# Nanobody against an ArsR-type helix-turn-helix domain: interface edits at a mixed charged and greasy site

This site poses a mixed chemical problem. Its strands present acidic side chains right beside greasy and aromatic ones, while arginines, another acid and a proline sit around them. A binder therefore has to bury nonpolar surface without stranding charges, and has to place its own charges opposite the right partners.

The target is the HTH arsR-type domain-containing protein from Actinomycetes; the sequence used may be one domain of it. ArsR-family proteins are typically DNA-binding transcription regulators. All structures and binding effects here are model predictions, not experimental findings.

Target sequence: MDAARLAQILSALGSEPRLRIIASLETESTHVSELARRLGMSRPLLYQHLNRLEAARLIESGLEQLGESRVRKHYWVAPFQLEITPDHIVRLINQE

Starting nanobody sequence: EVQLVESGGGLVQAGGSLRLSCVASGIRISIKKFAWYRQPPGNERDWVATIYARQIYIADSVKGRFTVSRDNAKNTLYLQMNSLEPEDTATYYCWDADVPIWGQGTLVTVSS

Here is the predicted structure of the unmutated complex.
Amino acid sequence: MDAARLAQILSALGSEPRLRIIASLETESTHVSELARRLGMSRPLLYQHLNRLEAARLIESGLEQLGESRVRKHYWVAPFQLEITPDHIVRLINQE
Amino acid sequence: EVQLVESGGGLVQAGGSLRLSCVASGIRISIKKFAWYRQPPGNERDWVATIYARQIYIADSVKGRFTVSRDNAKNTLYLQMNSLEPEDTATYYCWDADVPIWGQGTLVTVSS
């Protein structure tokens, strides 16, 4: 991981709504309608947050088969672990 | 001591097939979530496939070519890779929800 990647992750995590989304999905992964209900969030706003989290590779998604012709997108948390200290930042910058 | 050990990588010609294995020791394979990731040379780790509960999810880039399965008796997760392409060259890692540390991975090299 480099400094640009860390900045991307922190930018995606730097939002209380996105932290709540991650916590809800880590507790139990689900699709957008259920997640919106859990969090009391409108679907358009939730899609914006999910797109930011997925672009940062903090969540992943795939199609779930519901019946013969119906699918929906299922979201789950990707594995990640961060250590944020001044020393870690120095190490990342010095790798560049 | 808990670990995941990937094996089955190697050099293969384009169009070929490989089956990767991921054996867990010191812990049972999670009943909830297993995944395969890959890291191409000089790039970030990319998601490949996931078994979540009883559902299987495959990344679009490998859909139709890769499949994932498990053998609970052997405590093993498998990745079957068919119709391999040079862009599939990467170190492949398995991941389990109950094992917090990445292993060394297994290198797959696809020659043209």
């Amino acid at each position: 991981m480099d400094a640009a990647r860390l900045a991307q992750i922190l930018s995606a995590l730097g939002s209380e709504p996105r932290l709540r989304i991650i916590a809800s999905l880590e507790t139990e992964s689900t699709h957008v309608s259920e997640l919106a209900r859990r969090l009391g969030m409108s679907r358009p706003l939730l899609y914006q947050h999910l797109n930011r989290l997925e672009a940062a590779r903090l969540i992943e998604s795939g199609l779930e088969q519901l019946g013969e012709s119906r699918v929906r997108k299922h979201y789950w948390v990707a594995p990640f672990q961060l250590e944020i200290t001044p020393d870690h930042i120095v190490r990342l910058i010095n790798q560049e | 001591e808990v670990q995941l050990v990937e094996s089955g990588g190697g050099l293969v010609q384009a169009g070929g097939s490989l089956r990767l294995s991921c054996v867990a020791s010191g812990i049972r394979i999670s009943i909830k979530k297993f995944a395969w990731y890959r890291q191409p040379p000089g790039n970030e780790r990319d998601w490949v496939a996931t078994i979540y509960a009883r559902q299987i999810y495959i990344a679009d880039s490998v859909k139709g070519r890769f499949t994932v399965s498990r053998d609970n008796a052997k405590n093993t997760l498998y990745l079957q890779m068919n119709s391999l392409e040079p862009e599939d060259t990467a170190t492949y890692y398995c991941w389990d929800a109950d094992v917090p540390i990445w292993g060394q991975g297994t290198l797959v090299t696809v020659s043209s």

Binder residues are numbered sequentially along the chain, not by an antibody scheme. In the starting design, Tyr57 in the second binding loop (CDR2) packed against target Gly62, Leu63, Glu64, His74 and Trp76. Framework residues Glu44 and Asp46 formed salt bridges with target Arg57, and Glu44 also paired with Arg5. Framework Tyr37 hydrogen-bonded to Glu60, Trp47 packed on Glu60 and Trp76, and Trp95 of the third loop (CDR3) and framework Trp102 rested on Pro79. This was the first incumbent.

## Pro100 to Lys

The variant with Pro100 to Lys, in CDR3, was predicted to behave as an improved binder. Pro100 had made only marginal contact with target Gln81. Lys100 instead formed a salt bridge with target Glu26, and Gln55 in CDR2 gained packing on Glu64. The likely reason is charge: lysine offers a positive group to an acid that proline could not pair with. Lys100 was carried forward.

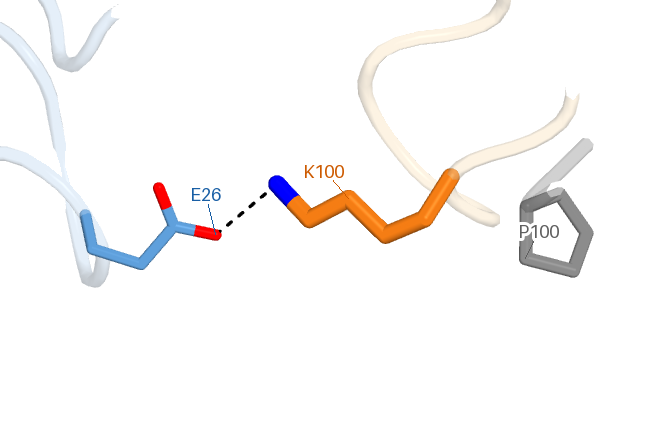
Pro100 to Lys near target Glu26, with the old side chain in gray, the new one in orange, target residues in blue, and the old binder laid onto the new pose. Throughout, dashed lines are the polar contacts of just the one model drawn; the text goes by what most predictions agree on, which may be fewer bonds.

## Gln55 to Leu

Next came Gln55 to Leu, in CDR2. Predicted call: reduces binding. Gln55 had packed on target Glu64, and Leu55 did the same, so the listed contacts did not explain the loss. The swap did remove a polar side chain beside an acidic one, but nothing in the model tied the result to that. The incumbent kept Gln55.

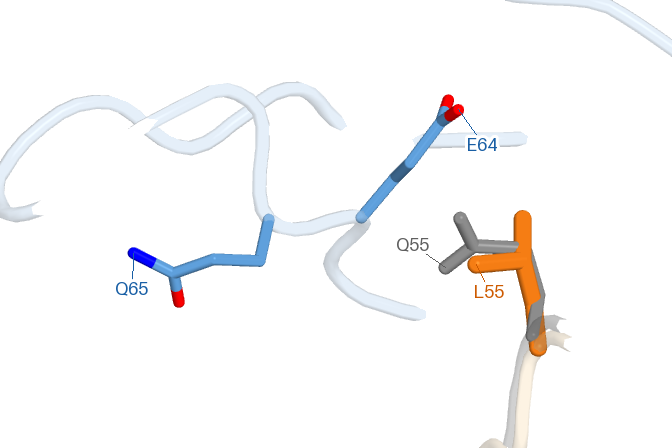
Gln55 to Leu, with target Glu64 and Gln65 drawn.

## Tyr57 to Ile

The predicted consequence of Tyr57 to Ile for complex formation with the target was a large loss. In the incumbent, Tyr57 packed across target Gly62, Leu63, Glu64, His74 and Trp76. With Ile57, the model could not place the binder with any confidence, so no new contacts can be read. Isoleucine is shorter than tyrosine and probably covers less of this surface. Tyr57 stayed.

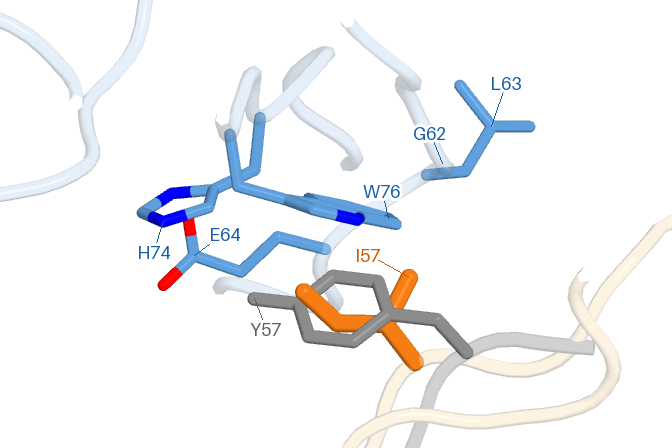
Tyr57 to Ile, with target Gly62, Leu63, Glu64, His74 and Trp76 drawn.

## Tyr57 to Glu

The design with Tyr57 to Glu was predicted to behave as a compromised binder. Tyr57's packing disappeared, Glu57 held no lasting contact of its own, and the binder shifted on the target. Thr50 picked up a hydrogen bond to Glu60, and Tyr52 packed on Gly62 and Trp76. Against that, Tyr37 lost its packing on Glu60, and Glu44 lost both its packing and its salt bridge with Arg5. A negative charge is probably a poor fit for a patch that combines nonpolar surface with acidic Glu64. The incumbent was unchanged.

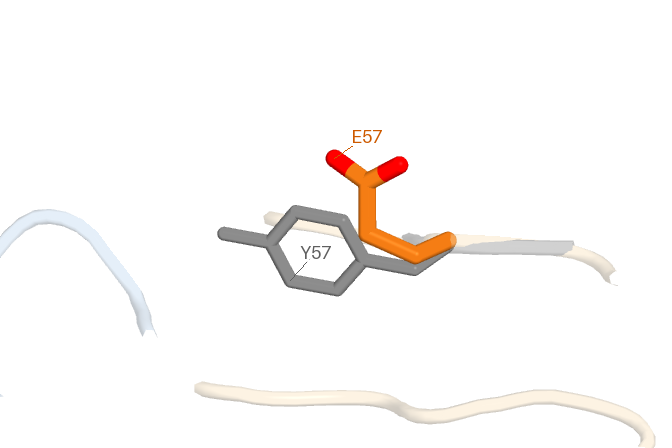
Tyr57 to Glu, with the old binder laid onto the new pose and no target residue close enough to be drawn.

## Thr50 to Phe with Lys100 to Asn

This design paired Thr50 to Phe, in CDR2, with Lys100 to Asn, in CDR3. Predicted call: strongly reduces binding. Thr50 had only grazed target Trp76, whereas Phe50 packed on it, and Tyr52 gained packing on His74. At the other site, Asn100 lost the salt bridge with Glu26 and made only slight contact with Pro79. Tyr37 also lost its packing on Glu60. Losing the lysine's charge may have contributed, but the two swaps were not separated. Neither was kept.

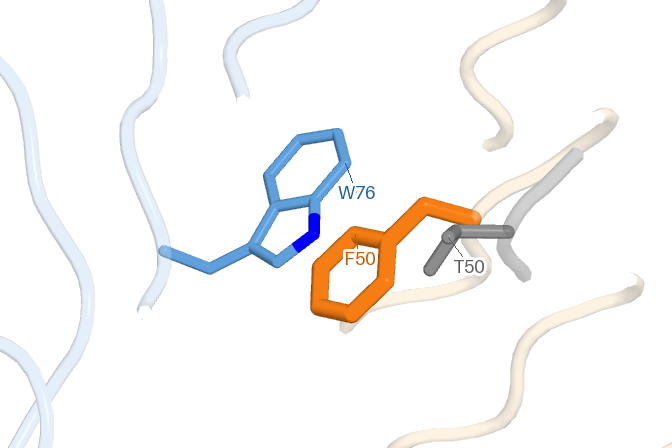
Thr50 to Phe, from the design that also carried Lys100 to Asn, with target Trp76 drawn.

## Ile56 to Met

The predicted consequence of Ile56 to Met, in CDR2, for complex formation with the target was no real difference. Ile56 had only skimmed target Leu63, and Met56 made no lasting contact. Exchanging one nonpolar side chain for another at the edge of the interface probably left little to gain or lose. The incumbent kept Ile56.

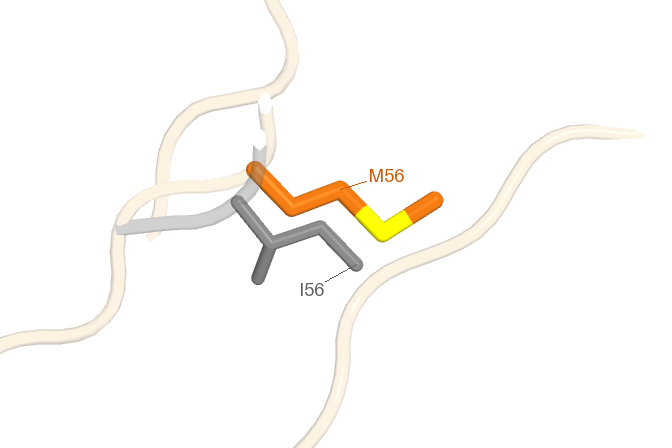
Ile56 to Met, with no target residue close enough to be drawn.

## Tyr57 to Gln with Lys100 to Asn

The variant with Tyr57 to Gln and Lys100 to Asn was predicted to behave as a badly compromised binder. The incumbent's Tyr57 packing and its Lys100 salt bridge with Glu26 were both at stake, and the model found no trustworthy placement for the new binder. Glutamine is polar and probably suits the nonpolar part of the patch less well, while asparagine carries no charge to offer Glu26. The shares of the two swaps remain unknown. Both were dropped.

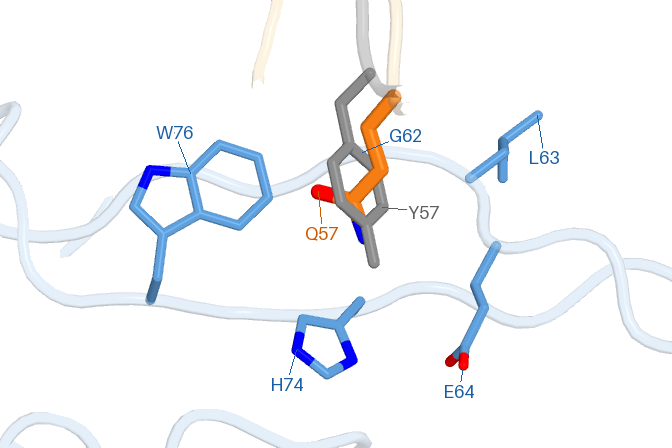
Tyr57 to Gln, from the design that also carried Lys100 to Asn, with target Gly62, Leu63, Glu64, His74 and Trp76 drawn.

## Tyr57 to Leu with Lys100 to Tyr

Here Tyr57 to Leu was combined with Lys100 to Tyr. Predicted call: strongly reduces binding. Again the binder could not be positioned reliably, so neither Leu57 nor Tyr100 has contacts worth interpreting. Leucine is nonpolar but shorter than tyrosine, and Tyr100 lacks the positive charge that had paired with Glu26. Either change, or both, could lie behind the loss. Tyr57 and Lys100 stayed.

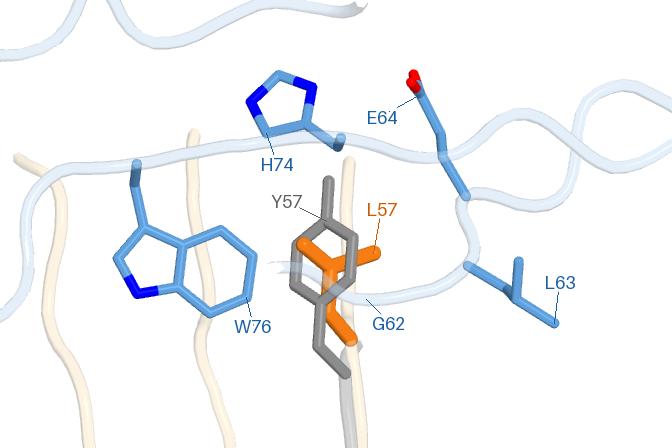
Tyr57 to Leu, from the design that also carried Lys100 to Tyr, with target Gly62, Leu63, Glu64, His74 and Trp76 drawn.

## Phe34 to Met with Tyr57 to Phe

The predicted consequence of Phe34 to Met, in the first binding loop (CDR1), and Tyr57 to Phe for complex formation with the target was a gain. Neither Phe34 nor Met34 held a lasting target contact. Phe57 kept all of Tyr57's packing partners: Gly62, Leu63, Glu64, His74 and Trp76. Phenylalanine lacks tyrosine's hydroxyl, which may suit a largely nonpolar contact, but the gain cannot be assigned to either swap. Met34 and Phe57 joined Lys100 in the new incumbent.

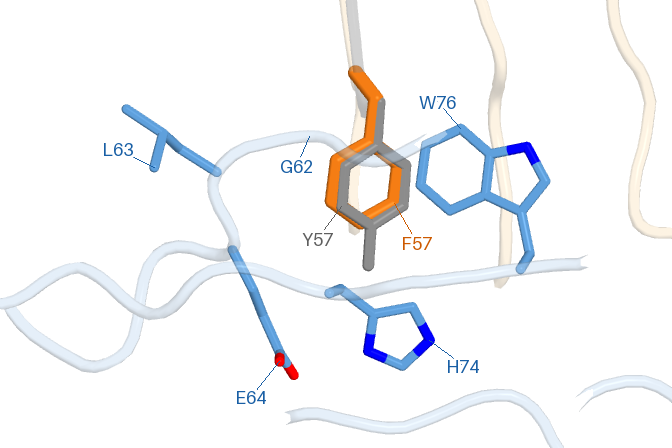
Tyr57 to Phe, from the design that also carried Phe34 to Met, with target Gly62, Leu63, Glu64, His74 and Trp76 drawn.

## Gln55 to Leu, on the Phe57 background

With Met34 and Phe57 in place, the variant with Gln55 to Leu was predicted to behave as a binder equivalent to the incumbent. The Gln55 side chain now packed on target Glu64 and hydrogen-bonded to the backbone of Gln65. Leu55 kept the packing but not the hydrogen bond, since its side chain is nonpolar. That bond therefore seemed to add little here. Why the same swap had looked harmful on the earlier background was not clear from the contacts. Gln55 stayed.

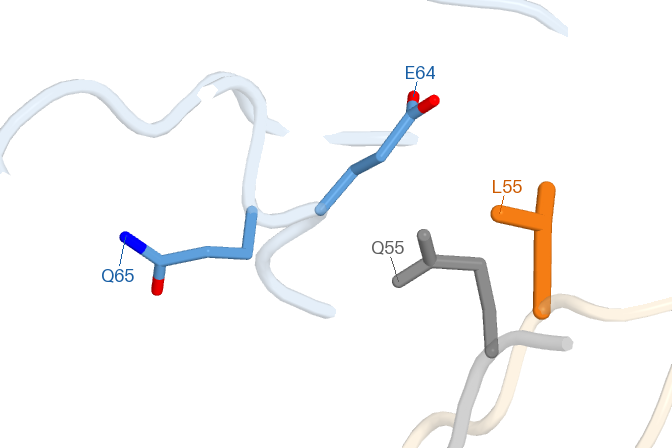
Gln55 to Leu on the Phe57 background, with target Glu64 and Gln65 drawn.

## Phe57 to Leu with Trp95 to Val

This design joined Phe57 to Leu with Trp95 to Val, in CDR3. Predicted call: strongly reduces binding. Phe57 had packed across the strand patch and Trp95 on target Pro79; with both replaced, the model gave no dependable pose. Each new side chain is smaller than the one it replaced, so lost nonpolar contact is a plausible cause, though the swaps cannot be told apart. The incumbent kept both aromatics.

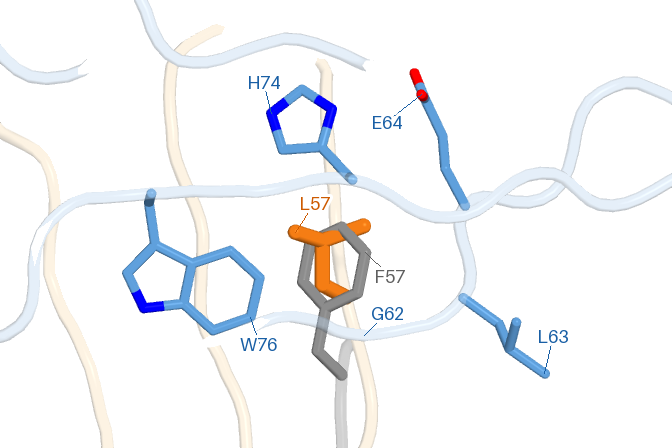
Phe57 to Leu, from the design that also carried Trp95 to Val, with target Gly62, Leu63, Glu64, His74 and Trp76 drawn.

## Lys33 to Leu

The predicted consequence of Lys33 to Leu, in CDR1, for complex formation with the target was a loss. Lys33 had lightly touched target Ser29 and Trp76. Leu33 packed on Trp76 outright, Thr50 packed there too, and Tyr52 gained packing on His74. On contacts alone this looked like a fuller interface, so they did not explain the result. Lys33 was retained.

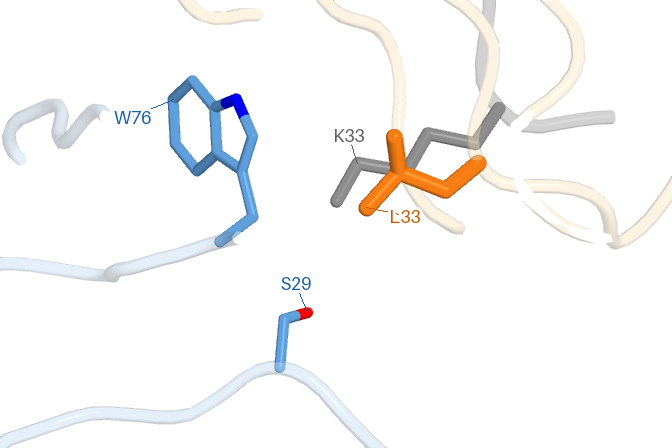
Lys33 to Leu, with target Ser29 and Trp76 drawn.

## Phe57 to Ile

The variant with Phe57 to Ile was predicted to behave as a severely compromised binder. Phe57's packing on the strand patch gave way to a model with no reliable placement, as had happened when isoleucine replaced tyrosine. Here too, the shorter side chain probably covered too little of the patch. Phe57 stayed.

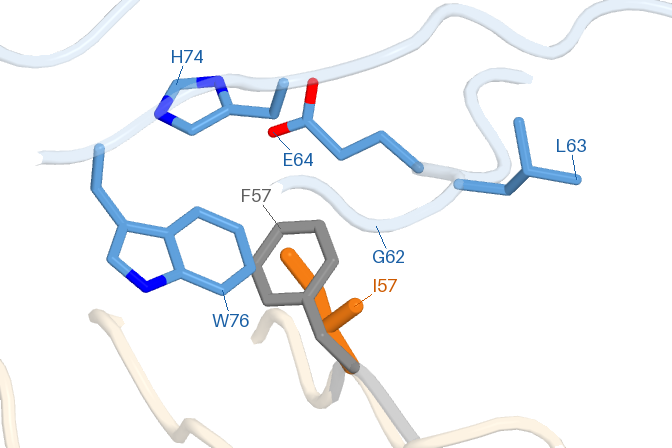
Phe57 to Ile, with target Gly62, Leu63, Glu64, His74 and Trp76 drawn.

## Ile56 to Leu

Next was Ile56 to Leu. Predicted call: does nothing appreciable to binding. Both side chains only skimmed target Leu63. They are similar in size and equally nonpolar, which probably accounts for the flat result. The incumbent was unchanged.

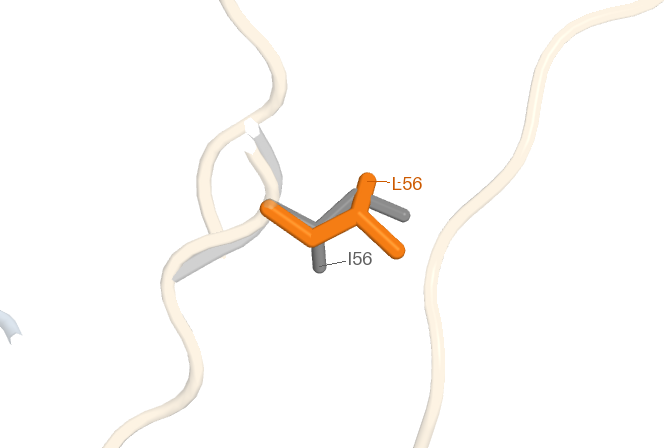
Ile56 to Leu, with no target residue close enough to be drawn.

## Arg54 to Asp

The predicted consequence of Arg54 to Asp, in CDR2, for complex formation with the target was no real difference. The swap reversed the charge, but neither residue held a lasting target contact. Position 54 was probably too detached from the interface for its charge to matter much. Arg54 stayed.

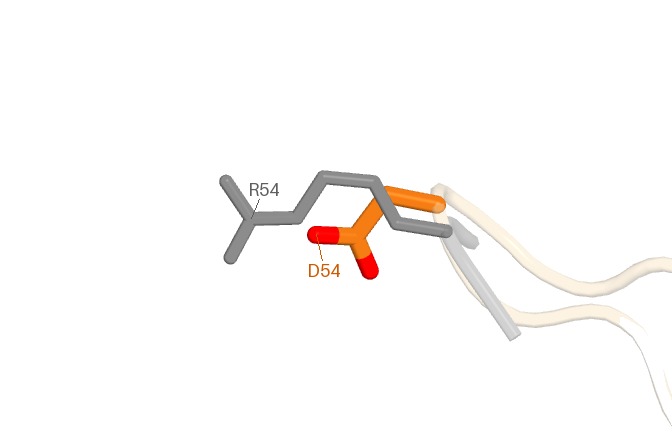
Arg54 to Asp, with no target residue close enough to be drawn.

## Gln55 to Leu with Ala97 to Asn

The variant with Gln55 to Leu and Ala97 to Asn, in CDR3, was predicted to behave as a binder equivalent to the incumbent. Leu55 again kept the packing on target Glu64 and gave up the hydrogen bond to the Gln65 backbone. Ala97 had made no lasting contact, and Asn97 only brushed Glu26. So slight a touch probably contributed little. Neither swap was carried forward.

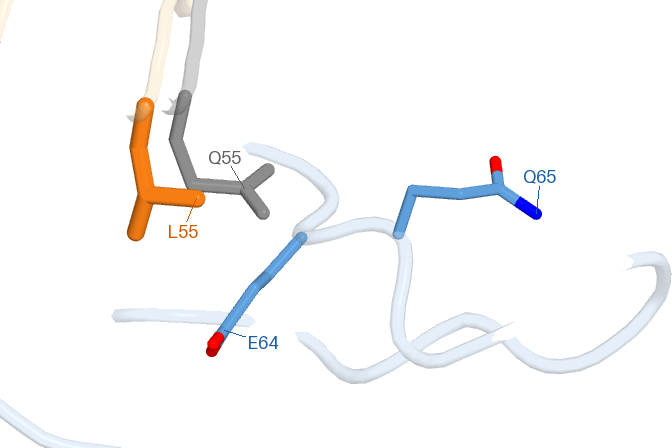
Gln55 to Leu, from the design that also carried Ala97 to Asn, with target Glu64 and Gln65 drawn.

## Lys33 to Val with Tyr52 to Gly

This design combined Lys33 to Val with Tyr52 to Gly, in CDR2. Predicted call: reduces binding. Lys33's light touches on target Ser29 and Trp76 vanished, as did Tyr52's on Ser29. Glycine has no side chain with which to replace tyrosine's contact, but the original contacts were slight and the two swaps were not separated. Lys33 and Tyr52 stayed.

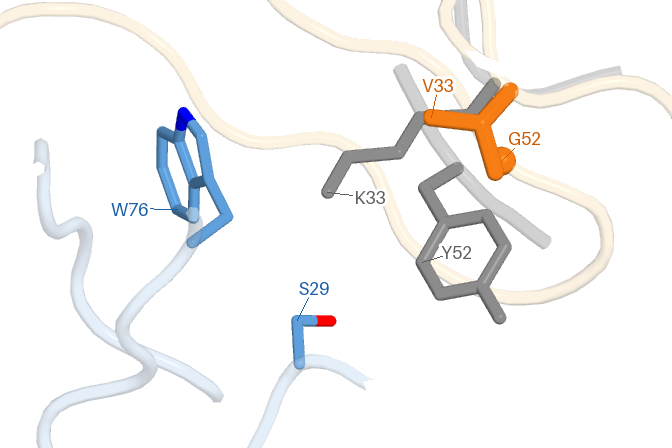
Lys33 to Val and Tyr52 to Gly, with target Ser29 and Trp76 drawn.

## Thr50 to Tyr with Phe57 to Met

The predicted consequence of Thr50 to Tyr and Phe57 to Met for complex formation with the target was a gain. Thr50 had barely met target Trp76, while Tyr50 packed on it. Met57 kept every packing partner of Phe57. Trp47 added packing on Gly62 and Tyr52 on His74, although Asp46 now sat near Glu60, a pairing of like charges. Extra aromatic contact with Trp76 may have helped, but the swaps were not tested apart. Tyr50 and Met57 entered the incumbent.

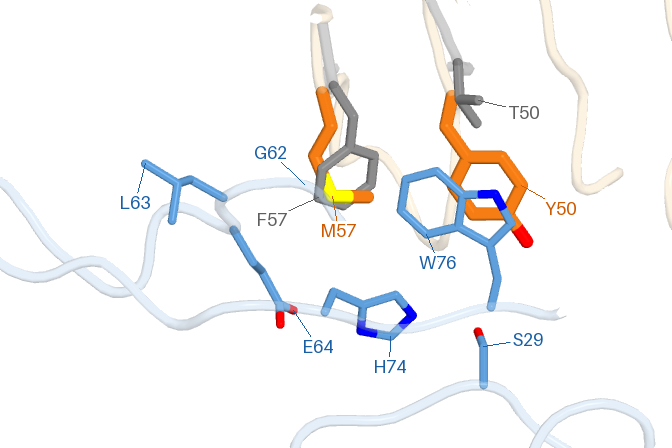
Thr50 to Tyr and Phe57 to Met, with target Ser29, Gly62, Leu63, Glu64, His74 and Trp76 drawn.

## Lys33 to Leu with Met57 to Phe

The variant with Lys33 to Leu and Met57 to Phe was predicted to behave as a severely compromised binder. Phe57 kept Met57's packing partners, neither Lys33 nor Leu33 held a lasting contact, and Gln55 even gained a hydrogen bond to target Glu64. The contacts therefore did not explain so large a drop, nor show which swap mattered more. The incumbent stood.

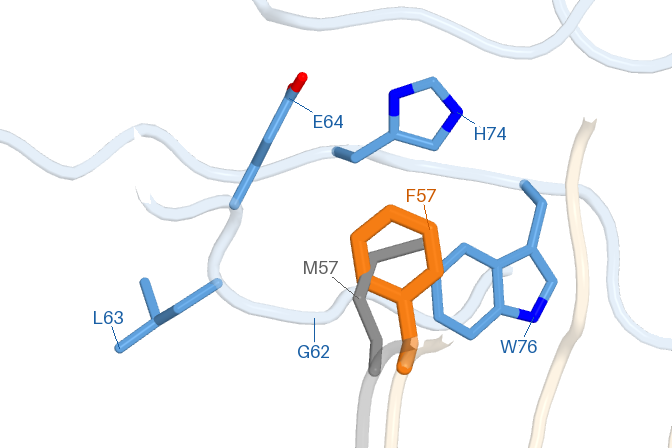
Met57 to Phe, from the design that also carried Lys33 to Leu, with target Gly62, Leu63, Glu64, His74 and Trp76 drawn.

## The final design

The overall best design carried Met34, Tyr50, Met57 and Lys100. It was predicted to bind far better than the starting design, with moderate confidence in its interface.

Final nanobody sequence: EVQLVESGGGLVQAGGSLRLSCVASGIRISIKKMAWYRQPPGNERDWVAYIYARQIMIADSVKGRFTVSRDNAKNTLYLQMNSLEPEDTATYYCWDADVKIWGQGTLVTVSS

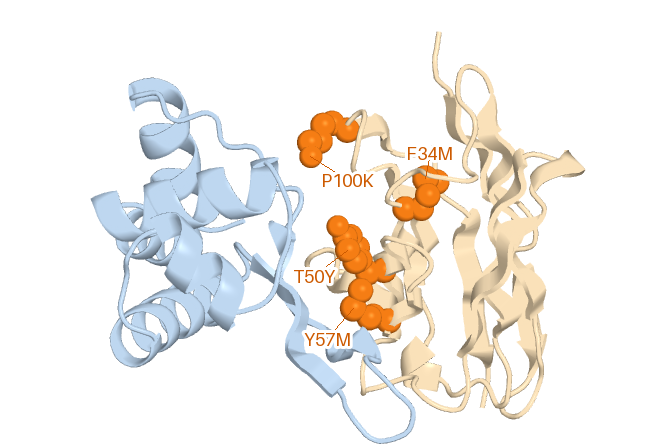
The whole final complex, with the target in pale blue, the binder in pale orange, and the side chains that differ from the start as orange spheres.

## What this target wants from a binder

The predictions favored a long, mostly nonpolar side chain at binder position 57, set against target Gly62, Leu63, Glu64, His74 and Trp76. Tyrosine, phenylalanine and methionine all held that patch. Isoleucine failed on two backgrounds, and glutamate also lost ground. Leucine and glutamine did badly too, though only alongside other swaps. Keeping the packing was not sufficient, however: Phe57 combined with Leu33 fared far worse.

At position 100, the predictions favored a positive charge facing target Glu26. Lysine beat proline on its own; asparagine and tyrosine appeared only in losing combinations, so the case against them is weaker. Position 50 may reward an aromatic that packs on Trp76, but Tyr50 arrived together with Met57, and Phe50 fell in a design that had also lost Lys100.

Lys33 is best left alone. Replacing it with leucine lowered predicted binding, and both combinations that removed it also lost, for reasons the contacts did not reveal. Positions 54 and 56 tolerated the swaps tried, while leucine at 55 was harmful or neutral depending on the background.

The rest of the interface rested on residues that were seldom or never varied. Glu44 and Asp46 supplied negative charge to target Arg57, with Glu44 also reaching Arg5. Tyr37, Trp95 and Trp102 covered Pro79, and Trp47 packed on the strands. Their contacts argue for keeping them, although only Trp95 was changed, and never alone. Above all, the predictions advise against short or charged side chains at position 57, and against judging a swap by its contacts alone.